Antibody mutations at the surface of a DUF1330 protein

The target was a DUF1330 domain-containing protein from Alphaproteobacteria: MAAYWIVRVNVLDADKLQAYAPLAAATVEAYGGEYLARGGASETTEGIDYARNVIVRWPDMKTAQKAYHSADYKHARQVLGDGADRLFVIVDGLPA

The starting binder was an antibody Fv with a heavy chain (HC) and a light chain (LC): VH: EVQLVQSGAEVKKPGSSVKVSCKASGYNFRQSNLSWVRQAPGQGLEWMGEIQIKDGFPYYAQKFQGRVTITADESTSTAYMELSSLRSEDTAVYYCARLPWQASSEDSYWGQGTLVTVSS VL: NFMLTQPHSVSESPGKTVTISCTRSSGSKGRLNVQWYQQRPGSAPTTVIYRNNERPSGVPDRFSGSIDSSSNSASLTISGLKTEDEADYYCQSVNQTWYVAVFGGGTKLTVL

In silico complex, binder last:
Amino acid sequence: MAAYWIVRVNVLDADKLQAYAPLAAATVEAYGGEYLARGGASETTEGIDYARNVIVRWPDMKTAQKAYHSADYKHARQVLGDGADRLFVIVDGLPA
Amino acid sequence: EVQLVQSGAEVKKPGSSVKVSCKASGYNFRQSNLSWVRQAPGQGLEWMGEIQIKDGFPYYAQKFQGRVTITADESTSTAYMELSSLRSEDTAVYYCARLPWQASSEDSYWGQGTLVTVSS
Amino acid sequence: NFMLTQPHSVSESPGKTVTISCTRSSGSKGRLNVQWYQQRPGSAPTTVIYRNNERPSGVPDRFSGSIDSSSNSASLTISGLKTEDEADYYCQSVNQTWYVAVFGGGTKLTVL
Repeated sequence: MAAYWIVRVNVLDADKLQAYAPLAAATVEAYGGEYLARGGASETTEGIDYARNVIVRWPDMKTAQKAYHSADYKHARQVLGDGADRLFVIVDGLPA
Repeated sequence: EVQLVQSGAEVKKPGSSVKVSCKASGYNFRQSNLSWVRQAPGQGLEWMGEIQIKDGFPYYAQKFQGRVTITADESTSTAYMELSSLRSEDTAVYYCARLPWQASSEDSYWGQGTLVTVSS
Repeated sequence: NFMLTQPHSVSESPGKTVTISCTRSSGSKGRLNVQWYQQRPGSAPTTVIYRNNERPSGVPDRFSGSIDSSSNSASLTISGLKTEDEADYYCQSVNQTWYVAVFGGGTKLTVL
């Protein structure tokens, strides 16, 4: 049963996000994630606008959580610091 | 009507920089991405990078990392590509383009191209 | 990242069918997402296929695209060849994880 990172992002410091992005990509690759959305066009129809929206698909909930809590991703988050305002949720998907 | 209109041809000396503009009209500039692609004489197409206009976030091909800067100005609906430390092998036609790799191909358009000649 | 390999040239007679191949280098991960562009001399490229097999509005249905995941490749097929199809054709794909686009080296199509 697939699981997902769903991340809503407003960029506050472009340099910090630029440094963060390759570290996040490396983590996603290392733990077997797949980007389904990555900053493409989006329309906020209700609620607070977040200009950048990211969805990563994972094989299961355990893997999604392991990637987020990994030393690699902890380092990526430290590099991002206060460079973005993010709403980050890890969700379990419906069965196939 | 969608249009991407680029600045005119330039002749540059080695070691200098060039900044090419791309003015967009006829679509929602903010909700789009814009790529830069070059083509040396008699050669193929080479992707240089892309900017996500909405958040101002650029992506660069490794070959150009450190020499290229891609920016956009939403108020004028204009994107820019600046290439520094020019060499003779940078002589090429430079295109801005909306490429269809995450969005509908109905939005795939190319600018007319800008010839940049690097000679001493 | 990866490379896309195309034949340097292909030729075929008017009315016949030609297929242009595009092979992604081994070791690449992720779904194939291939675009095809046509470029006539002195002109900017135009899109003839996107997302592997979709045609933009105005592109004749004699242009078709396909992928073969087992061979890590894509194909552009042009049936009912016309002399106006004589052009350079480029495939292009992406690595979504690293957000990198790559063009193939191009194929010169001659219609004889």

The site combined a helical face of the target (L17 to E29), strand residues including Y35, R38 and R52, and a loop from G39 to S42. The antibody engaged it mainly through CDR-H2 and CDR-L3. Antibody residues are labelled HC or LC and numbered sequentially along each chain; unlabelled residues belong to the target. All structures and outcomes were computed, and none was confirmed by experiment. Each mutant was made from, and compared with, the best design up to that point, called the parent sequence.

The first mutant combined HC F57->I with LC W98->Y, and predicted binding was much weaker. The phenylalanine had rested against L17, Q18 and A21, and the tryptophan against P22, A25 and A26. The mutant could not be placed reliably on the target. Smaller side chains may have covered the helical face less well, but neither mutation could be blamed alone.

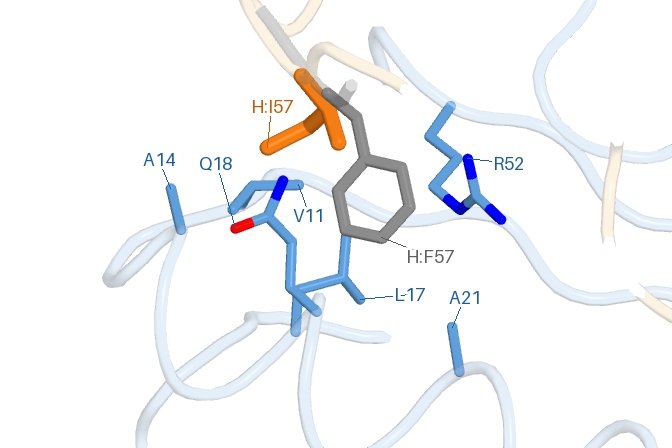
HC F57->I near target L17, Q18 and A21, with the old side chain gray, the new one orange and target residues blue. These views use one predicted model apiece and draw its polar contacts as dashes; the text goes by what most predictions agree on, which may be fewer bonds.

With HC D55->L, LC R31->L and LC Y99->L, the modelled interface deteriorated sharply. HC D55 had formed a salt bridge with R52, and LC R31 with E34, while LC Y99 only grazed R38. Leucine cannot pair with a charge, which may explain why no dependable binding arrangement emerged.

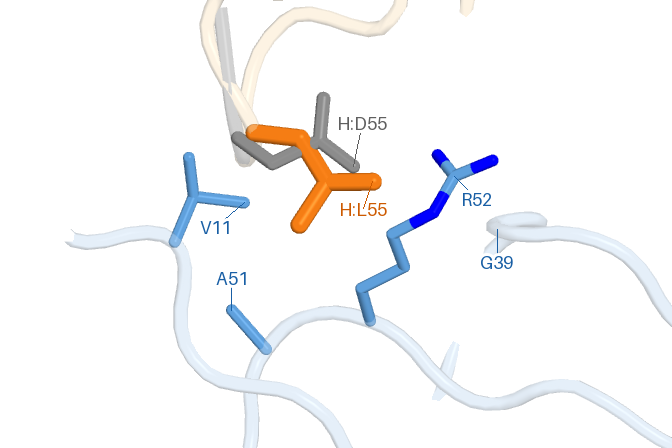
HC D55->L, overlaid on the parent pose, near target V11 and R52.

LC T97->Y alone gave a poorer predicted binder. The threonine had fitted against A25 and Y35 while its backbone hydrogen-bonded to R38. The new contacts were uncertain, but an aromatic ring was plausibly too large for this spot between helix and strand.

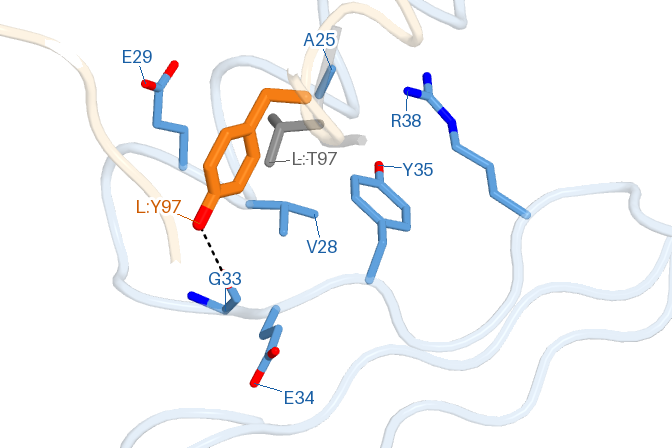
LC T97->Y beside target A25, Y35 and R38.

Next came HC F57->W, LC W98->V and LC Y99->D, which made predicted binding far weaker. Both aromatic contacts with the helical face were altered, and no trustworthy complex resulted. An aspartate near R38 might seem attractive, but any benefit was hidden in the combined loss.

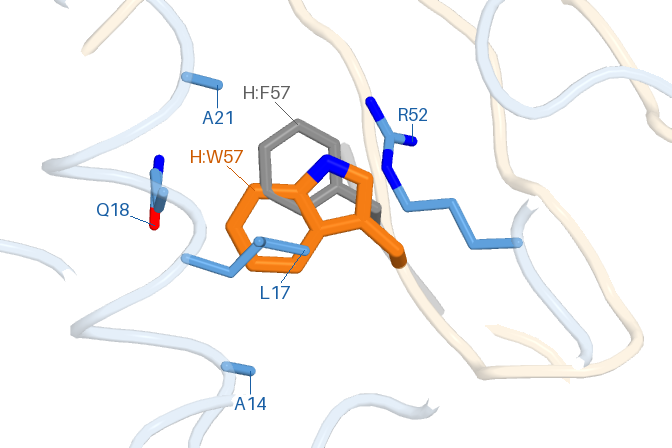
HC F57->W beside target L17, Q18 and A21.

HC Y59->I left predicted binding about the same, so the parent sequence was retained. The tyrosine's hydrogen bond to R52 disappeared, and isoleucine made no lasting contact. Nearby, HC N33 gained a hydrogen bond to the G39 backbone, HC Q52 stopped packing against G39, and HC F57 traded A21 for A14 and R52. The tyrosine's bond seemed dispensable, perhaps because its neighbours compensated.

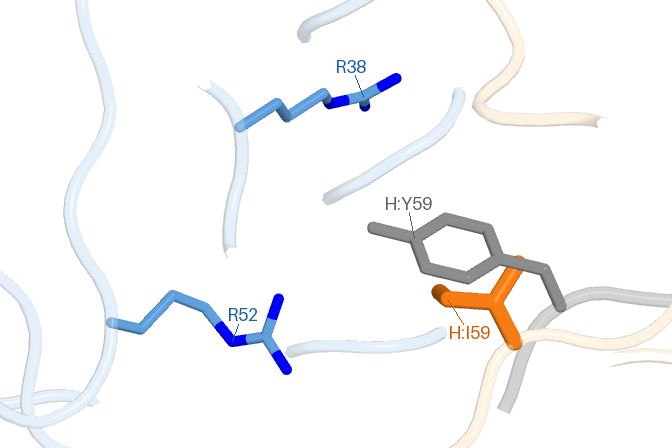
HC Y59->I near target R38 and R52.

After LC T97->V, the modelled interface deteriorated greatly. Valine nearly matches threonine in shape but has a methyl in place of the hydroxyl. The old contacts, packing and a backbone bond to R38, did not explain so large a loss, and new ones could not be established. Taken with the tyrosine mutant, this suggested that both polarity and size mattered here.

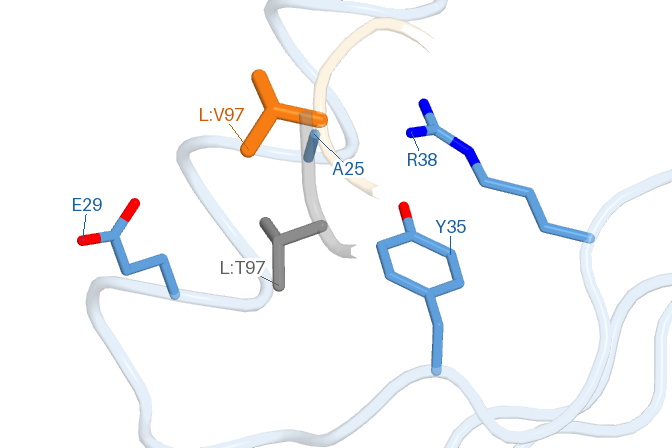
LC T97->V among target A25, E29, Y35 and R38.

The mutant pairing HC R30->Y with HC F57->L was a far poorer predicted binder, with no settled position on the target. HC R30 had only brushed A51, so losing the flat ring against the helix was the likelier cause, although the pair did not isolate it.

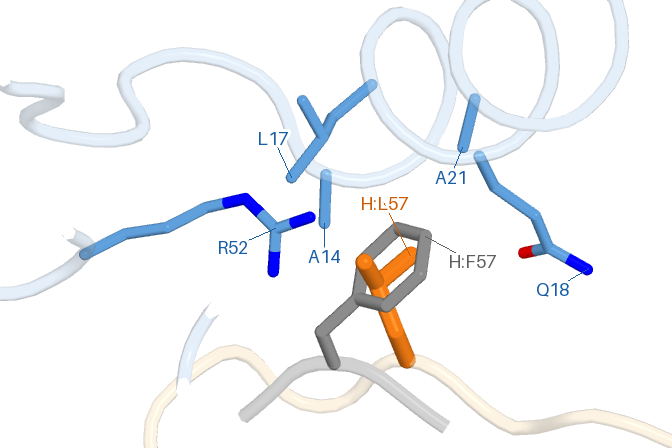
HC F57->L facing target L17, Q18 and A21.

HC Q102->W, in CDR-H3, left the modelled interface essentially as good as before and was not kept. Glutamine had skimmed R38 and G40, and tryptophan found no consistent partner. Extra bulk at this edge apparently added nothing.

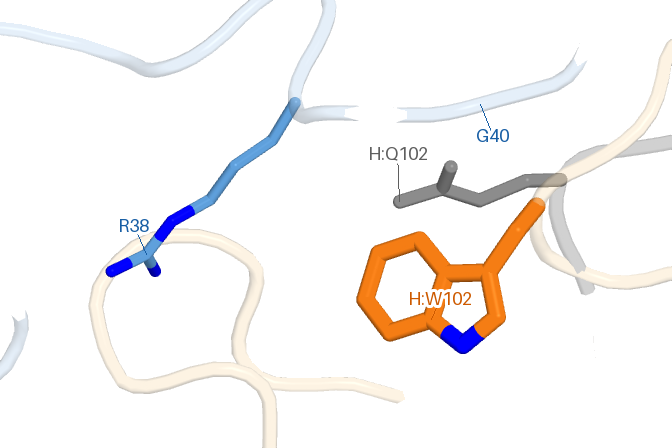
HC Q102->W near target R38 and G40.

When LC T97->A was combined with LC W98->F, predicted binding was much weaker. Both side chains shrank where CDR-L3 had met P22, A25, A26 and Y35. Lost packing was a reasonable explanation, though the complex was too uncertain to show it.

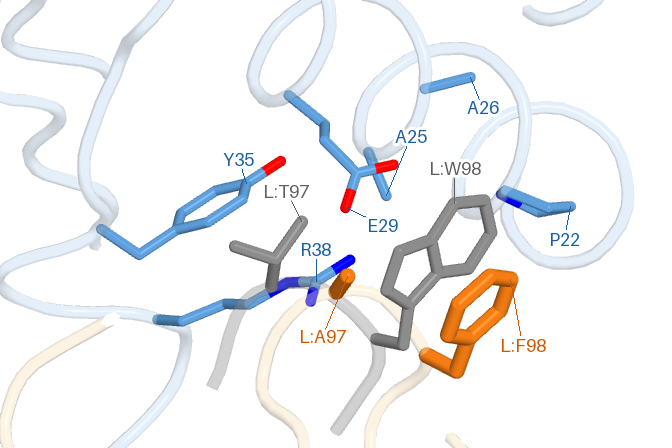
LC T97->A and LC W98->F, overlaid on the parent pose, near target P22, A25, A26 and Y35.

LC W98->V by itself produced a far poorer predicted binder that could not be positioned reliably. This mutation was therefore damaging even without its earlier companions. P22, A25 and A26 have small side chains, and a broad indole ring could probably lie across them as valine could not.

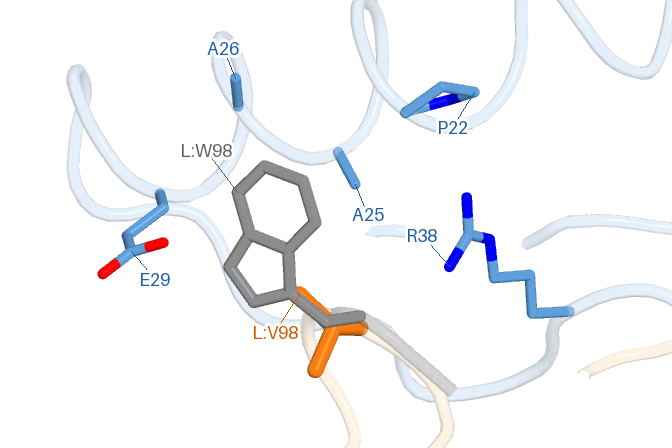
LC W98->V facing target P22, A25 and A26.

With HC S108->G and LC Q96->I, the modelled interface improved, and this mutant became the parent sequence. LC I96 kept the backbone hydrogen bond to R38 and added packing against Y35 and R38, although HC F57 lost touch with A21. HC position 108 made no steady contact in either form. Isoleucine suits an aromatic ring and the hydrocarbon stretch of arginine, which offered a plausible explanation, but an indirect contribution from the glycine remained possible.

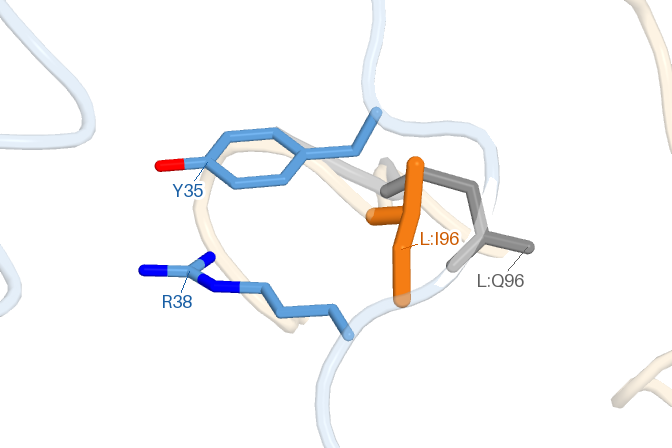
LC Q96->I beside target Y35 and R38.

HC F57->R made predicted binding far weaker than in the new parent sequence. The ring had still been resting on L17 and Q18, whereas the mutant had no credible placement. A flexible, positive side chain probably suited neither this partly nonpolar patch nor the nearby R52.

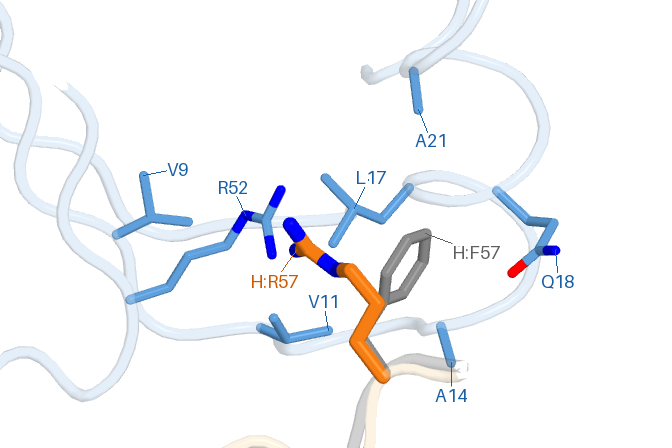
HC F57->R, overlaid on the parent pose, near target L17, Q18 and R52.

Together, HC Q52->E, LC T97->A and LC W98->P caused the modelled interface to deteriorate severely. HC Q52 had lain against G39 and hydrogen-bonded to R52 and the R38 backbone. In this parent sequence, LC W98 also hydrogen-bonded to E29. Glutamate lacks glutamine's hydrogen-bond donor, and the LC mutations removed packing surface, so several losses may have contributed to the poorly defined complex.

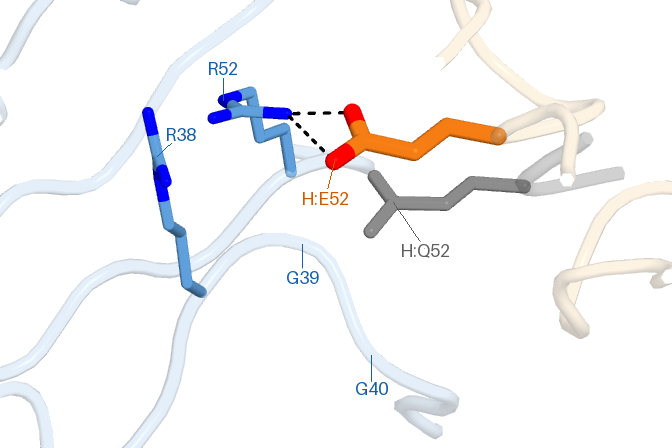
HC Q52->E near target R38, G39 and R52.

The mutant carrying HC R30->N, LC I96->V and LC Y99->L was a much poorer predicted binder. In the parent sequence, HC R30 formed a salt bridge with D49, LC I96 leaned on Y35 and R38, and LC Y99 scarcely reached R38. Losing a charge and trimming the isoleucine could both have hurt, but the new contacts could not be determined.

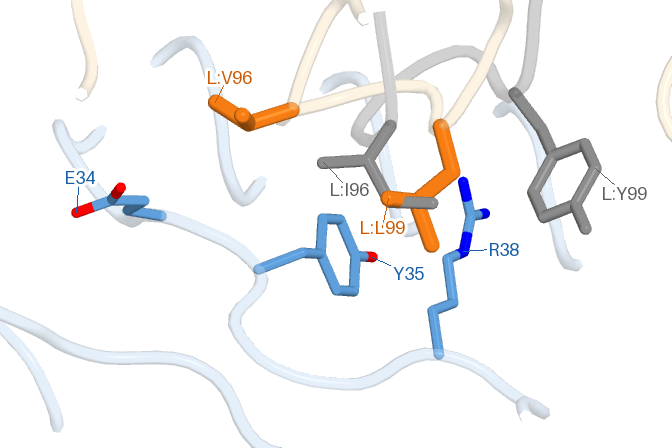
LC I96->V and LC Y99->L near target E34, Y35 and R38.

For HC R30->K, HC N33->L and LC T97->N, predicted binding was weaker. HC L33 gained packing against G40 and A41, and CDR-H2 picked up contacts with A14, A51 and R52. However, lysine did not keep the D49 salt bridge, LC N97 only grazed A25 and R38, LC W98 lost A25 and A26, and HC Q52 lost G39. The loosening of CDR-L3 may have outweighed the gains elsewhere.

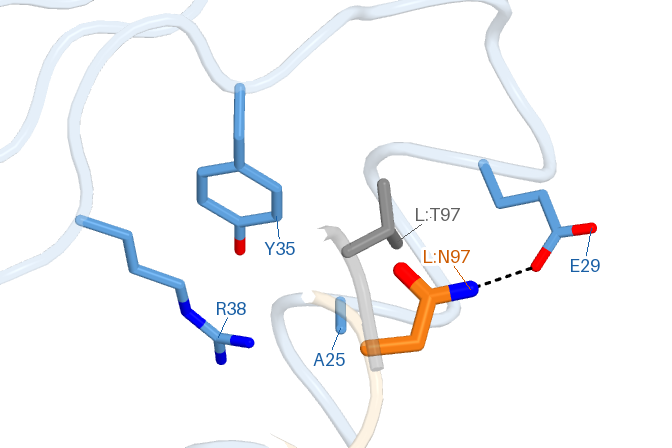
LC T97->N beside target A25, Y35 and R38.

Introducing HC P58->T, HC W101->F and LC R31->K made predicted binding stronger, and all three were carried forward. Proline had barely reached Q18, whereas HC T58 hydrogen-bonded to it through both backbone and side chain. HC F57 regained A21, and HC K54 exchanged a salt bridge with D49 for hydrogen bonds to the G40 and A51 backbones. HC position 101 had no stable contact before or after. LC K31 gave up the E34 salt bridge but also the arginine's closeness to the like-charged R57. Threonine offers a hydroxyl and a backbone NH that proline lacks, making the Q18 bonds a likely contributor, though the mutations were not separated.

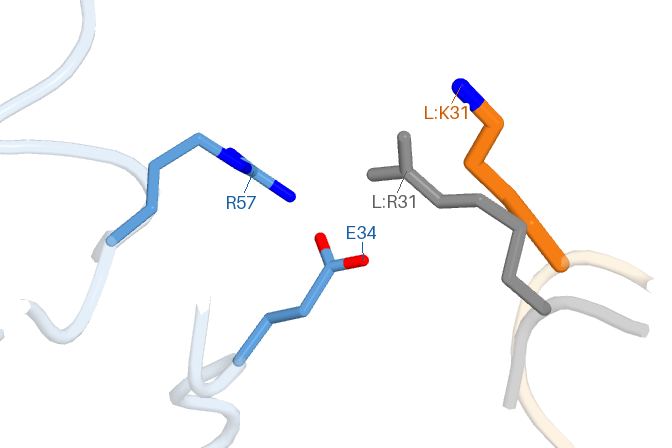
LC R31->K near target E34 and R57.

HC A103->E yielded a better predicted binder and was kept. Neither alanine nor glutamate at this CDR-H3 position touched the target consistently, so the contacts did not explain the gain.

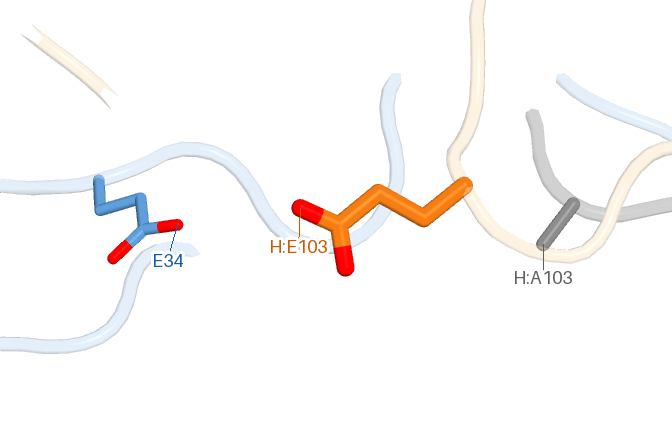
HC A103->E shown with target E34.

That mutant was the best overall, with far stronger predicted binding than the starting antibody and a confidently modelled interface. It carried HC P58->T, HC W101->F, HC A103->E, HC S108->G, LC R31->K and LC Q96->I.

Its sequence was: VH: EVQLVQSGAEVKKPGSSVKVSCKASGYNFRQSNLSWVRQAPGQGLEWMGEIQIKDGFTYYAQKFQGRVTITADESTSTAYMELSSLRSEDTAVYYCARLPFQESSEDGYWGQGTLVTVSS VL: NFMLTQPHSVSESPGKTVTISCTRSSGSKGKLNVQWYQQRPGSAPTTVIYRNNERPSGVPDRFSGSIDSSSNSASLTISGLKTEDEADYYCQSVNITWYVAVFGGGTKLTVL

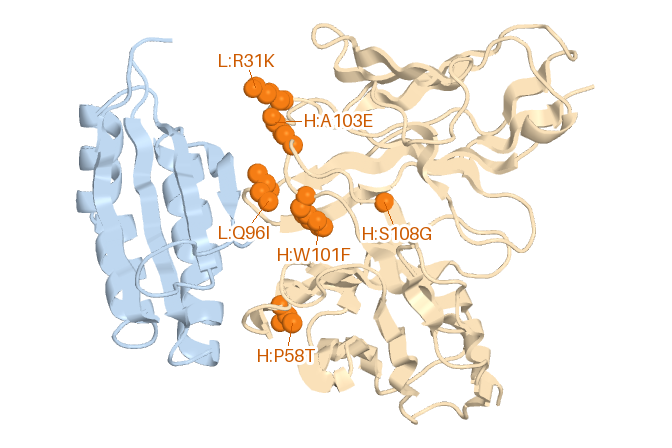
The whole final complex, with the target pale blue, the binder pale orange and side chains that differ from the start as orange spheres.

The predictions favored a binder that covered the target's helical face with two aromatic side chains: HC F57 against L17, Q18 and A21, and LC W98 across P22, A25 and A26, with a hydrogen bond to E29. Beside Y35 and R38 they favored hydrophobic LC I96 and small, hydroxyl-bearing LC T97, both bonded to R38 through their backbones. The rest of the interface was largely polar. HC Q52 and the acidic HC D55 engaged R52, HC K54 and HC Q31 hydrogen-bonded to the loop around S42, and HC T58 reached Q18.

The clearest things to avoid were shrinking LC W98 and replacing LC T97, even with the similarly shaped valine. Every mutant that replaced HC F57 also fared badly in the models, as did those altering HC Q52 or HC D55, though the latter two were changed only in combination. HC Y59 and HC Q102 each tolerated a substitution, without any predicted gain.